# Sequence changes in a nanobody designed against a Sphingomonas TonB C-terminal domain-containing protein

The target was a TonB C-terminal domain-containing protein from an unclassified Sphingomonas.

Target sequence: MICSMIAPALLAAACAELPPQPVTAGVRLHHWTRTGPLRLRADKVVEDSRCPMNARCIHAGRAIVRVTIRDGRKPRSLDLTLGEPARVGGWTVTLVAVSPEKMAGQQRPPAPYRFAFQVSR

Starting nanobody, numbered sequentially along the chain: QVQLVESGGGLVQAGGSLRLSCAASGRLPLLLAMGWFRQAPGKEREFVAVVNAVGDSTDYAHSVKGRFTISRDNAKNTVYLQMNSLKPEDTAVYYCAVRQLYYGSGRRTYWGQGTQVTVSS

Structure prediction before any mutation:
């Protein structure tokens, strides 16, 4: 959001200086965490159709995580898509990482999911 | 356009160590996943290690766990592979790979040109 409001002549410099937005990383399924002013719990991976890192895909795919967010007394449930900002009250919540990365040809069971969320105005 | 510059390959005796580096440059979106793959003669390219964009999550091929360590320096957009206790079976061309995290905007993995690692007995 902030980068989209920057004039073209300063775009590269402004985007290269990522503001120190609070990022909460290593978040596990079913665990509450505080992310800025919000309490957040990742409830379910609704979709993980991301193209594996070592593959070429016709469609890029996506990762969608259902979360419960509290900014007061009433919890709200919504689906967050990796890389897509979502508005919750006066805040923007973004799912910024989903681990592990998908790899084609791996034979081992996947590691447990870990998430990273960013909250900004 | 992402450019990848790999370095650190070479010839080493079994039991030795090497540190590979890969610097990413060009027009980079923030929060890129970075990894290493390798290809031995007559074999398919195989996964070695990956680190997520935040840097909090890593994964390794079974054959290198405990011997190899991936890390990244986000200030330099550089990924490293510390390779210890090298074996002749580790002989391969090692490729740096970078993947965009954004759904819908990143359908491509960028690959380096590769750096040769040769482990003699």
């Amino acid at each position: 959001m902030i980068c989209s409001m920057i004039a073209p002549a300063l775009l590269a410099a402004a985007c290269a200086e990522l503001p120190p937005q609070p990022v909460t990383a290593g978040v596990r399924l079913h665990h509450w965490t505080r992310t800025g002013p919000l309490r957040l719990r990742a409830d379910k991976v609704v979709e993980d159709s991301r193209c594996p890192m070592n593959a070429r895909c016709i469609h890029a795919g996506r990762a969608i995580v259902r979360v419960t967010i509290r900014d007061g007394r009433k919890p709200r449930s919504l689906d967050l898509t990796l890389g897509e900002p979502a508005r919750v009250g006066g805040w923007t919540v973004t799912l910024v990482a989903v681990s592990p990365e998908k790899m084609a040809g791996q034979q081992r069971p996947p590691a447990p999911y870990r998430f990273a969320f960013q909250v900004s105005r | 356009q992402v450019q990848l510059v790999e370095s650190g390959g070479g010839l080493v005796q079994a039991g030795g160590s090497l540190r590979l580096s890969c610097a990413a440059s060009g027009r980079l979106p923030l929060l890129l996943a970075m990894g290493w793959f390798r290809q031995a003669p007559g074999k398919e390219r195989e996964f070695v290690a990956v680190v997520n964009a935040v840097g909090d999550s890593t994964d390794y091929a079974h054959s290198v766990k405990g011997r190899f360590t991936i890390s990244r320096d986000n200030a330099k957009n550089t990924v490293y592979l510390q390779m210890n206790s090298l074996k002749p079976e580790d002989t391969a061309v090692y490729y740096c790979a970078v993947r965009q995290l954004y759904y819908g905007s990143g359908r491509r993995t960028y690959w380096g040109q590769g750096t040769q690692v040769t482990v003699s007995s």

All structures and outcomes below were predicted by computation, and none was measured experimentally.

Trial 1. Leu30Lys in CDR1 improved predicted binding, and the variant became the current lead. Neither side chain made steady contact with the target, so the effect was probably indirect. Elsewhere, binder Arg99 gained a hydrogen bond to the backbone of target Ala55 and binder Tyr103 came against target Glu84, while binder Trp111 left target Asn54.

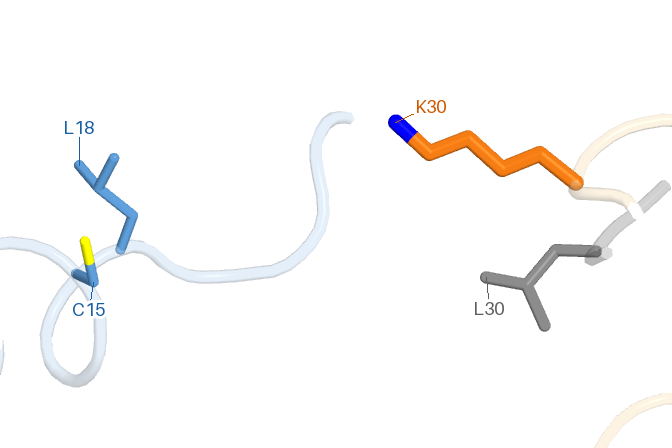
Leu30Lys, with the old side chain in gray, the new one in orange, and target Cys15 and Leu18 in blue. Each close-up shows one of several predicted models, with close polar atoms joined by dashes; some don't hold up in repeat predictions, and the text doesn't count them.

Trial 2. Leu31Phe in CDR1 with Ser57Gly in CDR2 reduced predicted binding, and both were dropped. Phe31 rested on target Val96 as leucine had. Ser57 had hydrogen-bonded to target Ser99, which glycine hardly reached. Removing that side chain may have been the cost, although the changes were not separated.

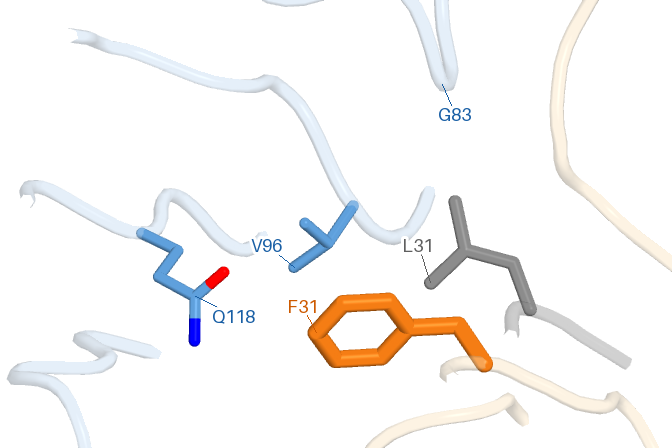
Leu31Phe with target Gly83, Val96 and Gln118.

Trial 3. With Tyr102Asn, Tyr103His and Ser105Tyr in CDR3, predicted binding was essentially unchanged, and the current lead stood. His103 lost the tyrosine's packing against target Thr81, Gly83 and Glu84 and its hydrogen bond to the backbone of target Leu82. Asn102 and Tyr105 added only glancing contacts, suggesting that Tyr103 was dispensable.

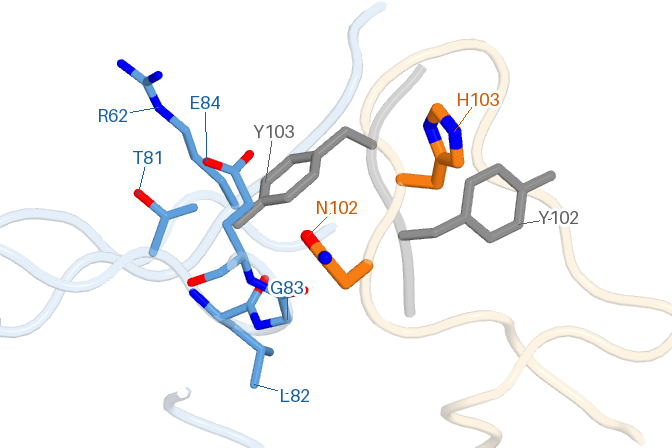
Tyr103His and Tyr102Asn with target Arg62 and Thr81 to Glu84.

Trial 4. Ala33Val in CDR1 and Arg108Glu in CDR3 improved predicted binding and were carried forward. The larger Val33 kept alanine's contact with target Glu101 and also reached target Met53, which binder Val50 ceased to touch. Binder Arg108 had lacked a steady partner, whereas the oppositely charged glutamate formed a salt bridge with target Arg56. Either change could account for the gain.

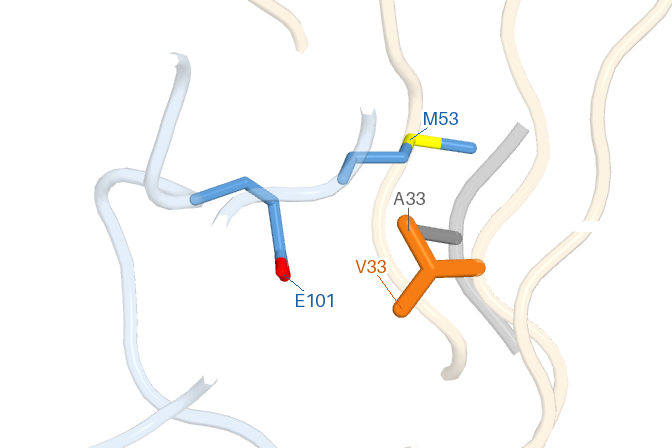
Ala33Val with target Met53 and Glu101.

Trial 5. Val33Tyr greatly reduced predicted binding and was discarded. Valine had fitted against target Met53 and Glu101, but the tyrosine variant could not be placed reliably on the target. The aromatic ring was probably too large for this space.

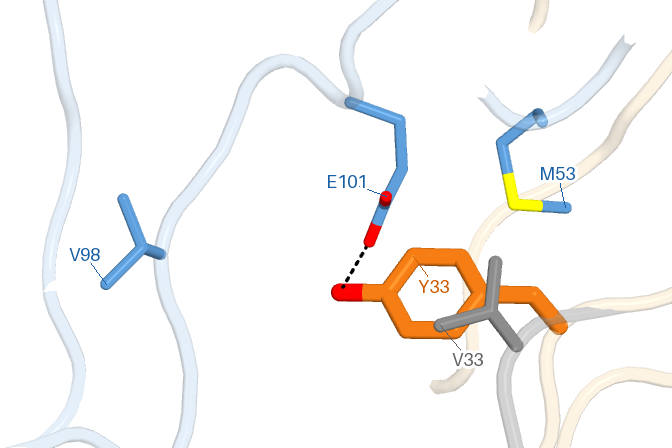
Val33Tyr with target Met53, Val98 and Glu101.

Trial 6. After Arg99Ile, Tyr103Thr and Arg107Met in CDR3, predicted binding was sharply reduced, and none was kept. The model gave no dependable bound arrangement. In the current lead, Arg99 hydrogen-bonded to the backbone of target Cys51, Pro52 and Ala55, which an isoleucine side chain cannot do. This seemed the likeliest loss, since Tyr103 only lay against target Glu84 and Arg107 grazed target Cys57 and Ala60.

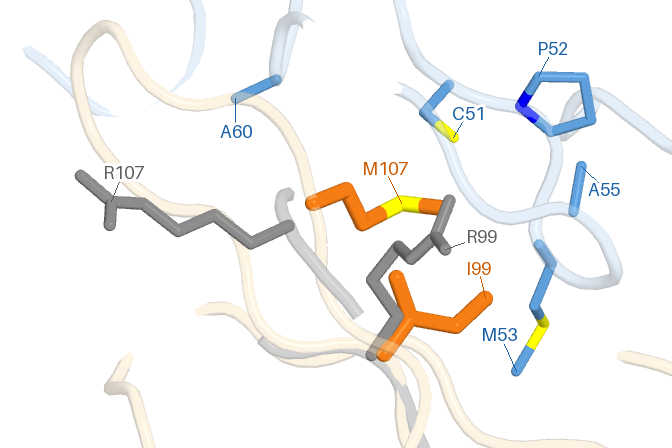
Arg99Ile and Arg107Met, overlaid on the earlier design's pose, with target Cys51, Pro52, Met53, Ala55 and Ala60.

Trial 7. Leu101Ile in CDR3 improved predicted binding and entered the current lead. Both isomers packed against target Leu82, and binder Val50 regained contact with target Met53. Branching nearer the backbone may have steadied the loop, but the local contacts did not explain the gain.

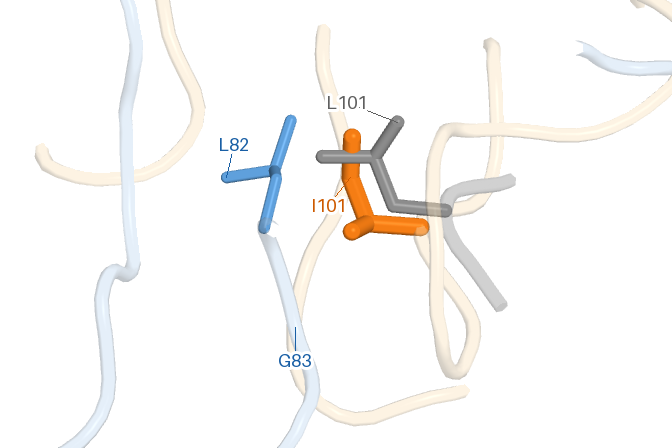
Leu101Ile with target Leu82 and Gly83.

Trial 8. Pairing Ser57Ile with Tyr103Arg improved predicted binding, and both were retained. Ile57 exchanged serine's hydrogen bond to target Ser99 for packing against target Ser99 and Arg114. Tyr103 had lain on target Glu84 and Pro85, whereas arginine only skimmed target Leu82 to Glu84. The added nonpolar surface at position 57 was the more plausible contributor, though it was not tested alone.

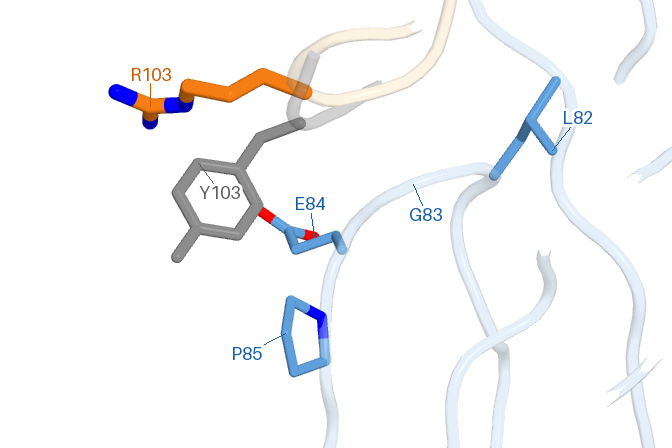
Tyr103Arg with target Leu82, Gly83, Glu84 and Pro85.

Trial 9. Thr109Arg in CDR3 strongly reduced predicted binding and was rejected. Threonine had hydrogen-bonded to the backbone of target Met53. Arginine bonded there too, and to the backbone of target Pro52 and Ala55, but the nanobody shifted. Binder Arg99 lost its packing against target Cys51 and its bond to target Ala55, and binder Gly104 lost its backbone bond with target Leu82. The new arginine may have competed with Arg99 for the same loop.

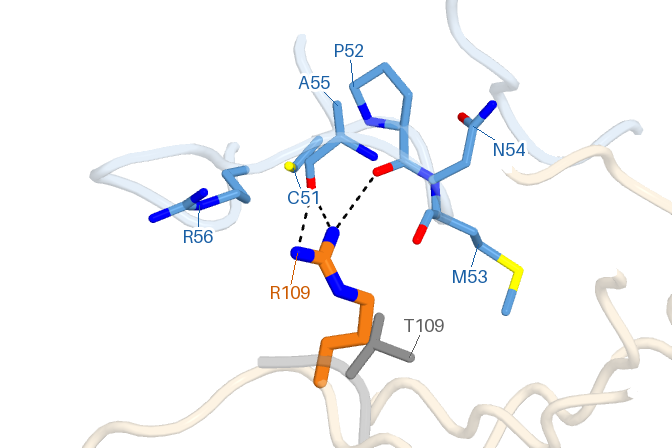
Thr109Arg with target Cys51 to Arg56.

Trial 10. Val33Gly, Asn52Tyr and Arg99Pro, one in each CDR, greatly reduced predicted binding and were not adopted. No reliable complex emerged. The changes removed the valine beside target Met53 and Glu101, the asparagine bonded to target Ser99, and the arginine holding the target's Cys51 to Ala55 loop. Proline may also have distorted CDR3, but the individual costs were unresolved.

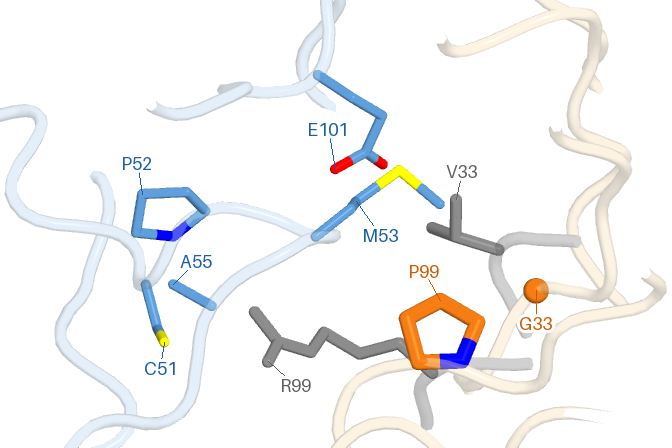
Arg99Pro and Val33Gly with target Cys51, Pro52, Met53, Ala55 and Glu101.

Trial 11. With Gly104Thr, Gly106Leu and Thr109Val in CDR3, predicted binding was reduced, so the current lead remained. Position 104 lost its backbone bond with target Leu82, and Val109, lacking a hydroxyl, made no hydrogen bond to target Met53. Leu106 merely brushed target Cys57. Losses elsewhere included the salt bridge from binder Glu108 to target Arg56. The glycines may have allowed a loop shape that larger residues disfavored.

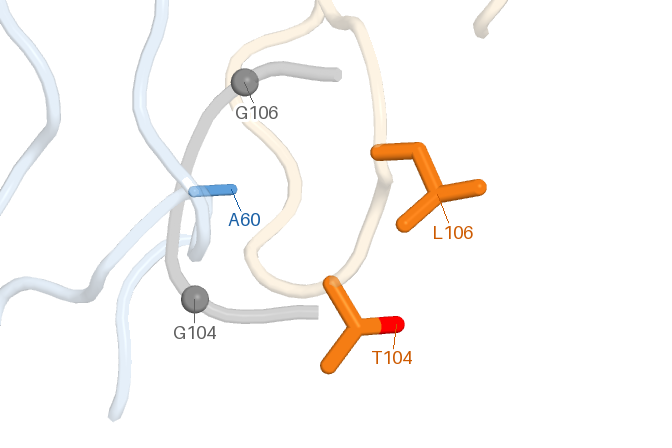
Gly104Thr and Gly106Leu with target Ala60, the earlier binder overlaid on the new pose.

Trial 12. Arg99Thr with Ser105Thr reduced predicted binding, and neither was kept. Thr99 still touched target Met53 but made none of arginine's bonds to the backbone of target Cys51, Pro52 and Ala55, presumably because it was too short. Thr105 met target Ala60 more loosely than serine had, and binder Glu108 again lost its salt bridge. Both changes may have contributed.

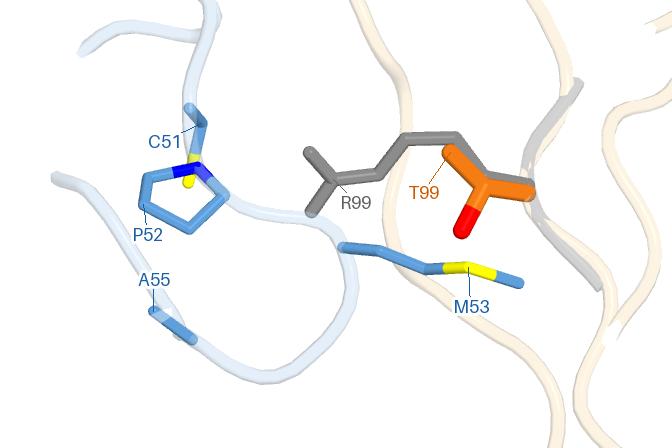
Arg99Thr with target Cys51, Pro52, Met53 and Ala55.

Trial 13. Ser105Asp and Thr109Tyr reduced predicted binding by a wide margin and were set aside. Ser105 had sat against target Ala60 and Thr109 had bonded to the backbone of target Met53, but the variant's placement was too uncertain to assign contacts. Together with trial 9, this suggested little room at position 109, although the new charge at 105 could also have mattered.

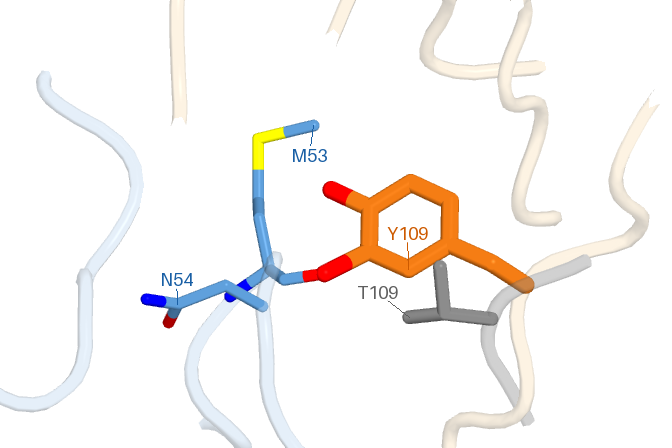
Thr109Tyr with target Met53 and Asn54.

Trial 14. When Asp59Lys in CDR2 was combined with Gly104Phe and Ser105Leu, predicted binding was greatly reduced, and the current lead stood. No trustworthy binding mode was found. Binder Asp59 had formed a salt bridge with target Arg108, which lysine would be expected to repel. The bulkier CDR3 residues may also have crowded the loop where Gly104 and Ser105 had met target Leu82 and Ala60.

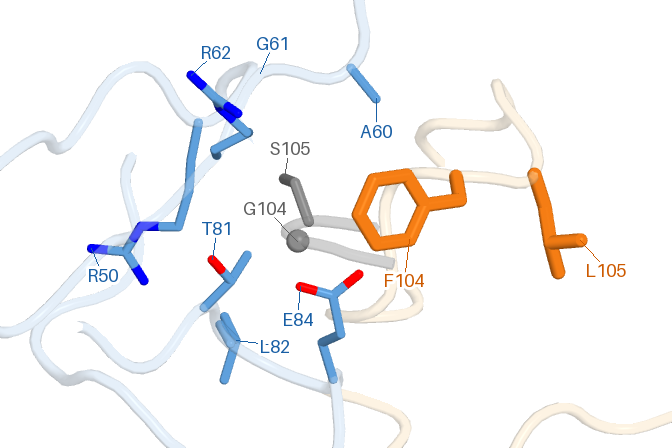
Gly104Phe and Ser105Leu, overlaid on the earlier design's pose, with target residues including Ala60, Arg62 and Leu82.

Trial 15. Leu32Asn in CDR1 with Val54Ile and Asp56Gly in CDR2 improved predicted binding, and all were carried forward. Position 32 had no steady contact before or after. Ile54 kept valine's contact with target Val23 and extended to target Val96. Gly56 gave up aspartate's contacts with target Ala25 and Gly26, but binder Ile57 now reached that alanine. Binder Phe37 and Asn52 gained packing against target Met53 and Ala97, respectively, while binder Phe47 and Val50 lost some contacts. A closer nonpolar fit along the target's strands may have outweighed the losses, though no single change could be credited.

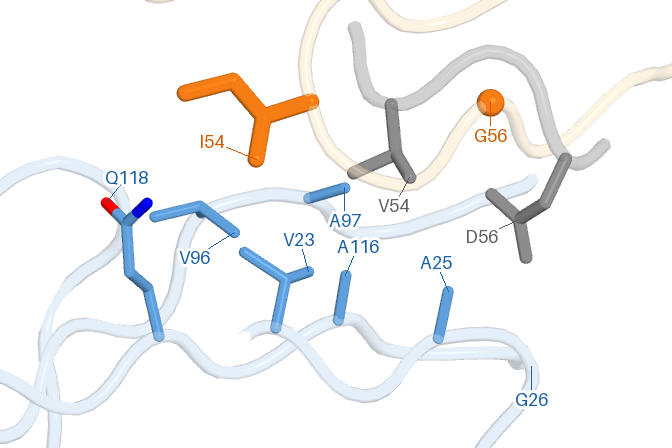
Val54Ile and Asp56Gly with target residues including Val23, Ala25, Gly26 and Val96.

Trial 16. Asn52Tyr left predicted binding about unchanged and was not retained. Tyrosine replaced the hydrogen bond to target Ser99 with bonds to target Glu101 and the backbone of target Val98, and packed more broadly. Meanwhile, binder Ile57 left target Ser99, and binder Asp59 switched its salt bridge from target Arg114 to target Arg108. Gains and losses apparently balanced, which suggested that the drop in trial 10 owed more to its other changes.

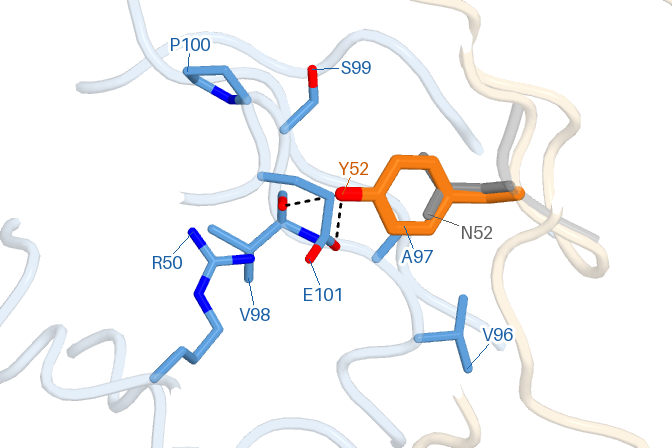
Asn52Tyr with target Arg50 and Val96 to Glu101.

The best design came from trial 15, with predicted binding greatly improved over the start and a confidently modelled interface. It carried Leu30Lys, Leu32Asn, Ala33Val, Val54Ile, Asp56Gly, Ser57Ile, Leu101Ile, Tyr103Arg and Arg108Glu.

Final sequence: QVQLVESGGGLVQAGGSLRLSCAASGRLPKLNVMGWFRQAPGKEREFVAVVNAIGGITDYAHSVKGRFTISRDNAKNTVYLQMNSLKPEDTAVYYCAVRQIYRGSGRETYWGQGTQVTVSS

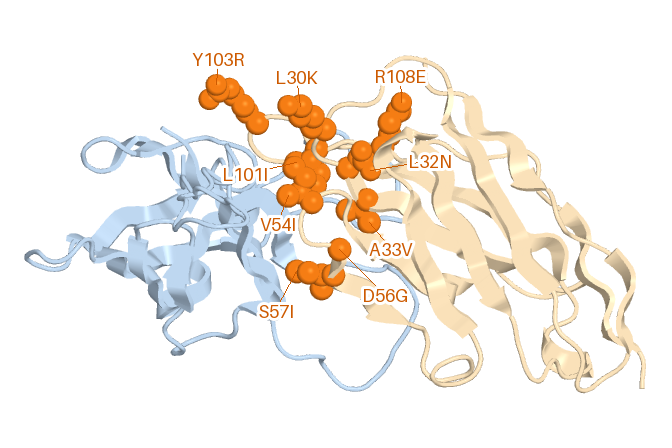
The final complex, with the target in pale blue, the binder in pale orange and side chains that differ from the start as orange spheres.

Overall, the predictions favored a binder that held the target's Cys51 to Ala60 loop by its backbone, using a long hydrogen-bond donor at binder position 99 (arginine) and a small hydroxyl residue at 109 (threonine). Acidic binder residues Glu108 and Asp59 paired with target Arg56 and Arg114. Nonpolar binder residues Val33, Phe37 and Val50 surrounded target Met53, while isoleucines at binder positions 54, 57 and 101 covered target Val23 and Val96, Ala25 and Arg114, and Leu82, respectively. Small residues appeared preferable at binder positions 104 to 106, whereas 52 and 103 tolerated substitution. The predictions disfavored tyrosine at binder position 33 and arginine at 109 and, on the evidence of combined changes only, replacing binder Arg99, enlarging Gly104 or reversing the charge of Asp59.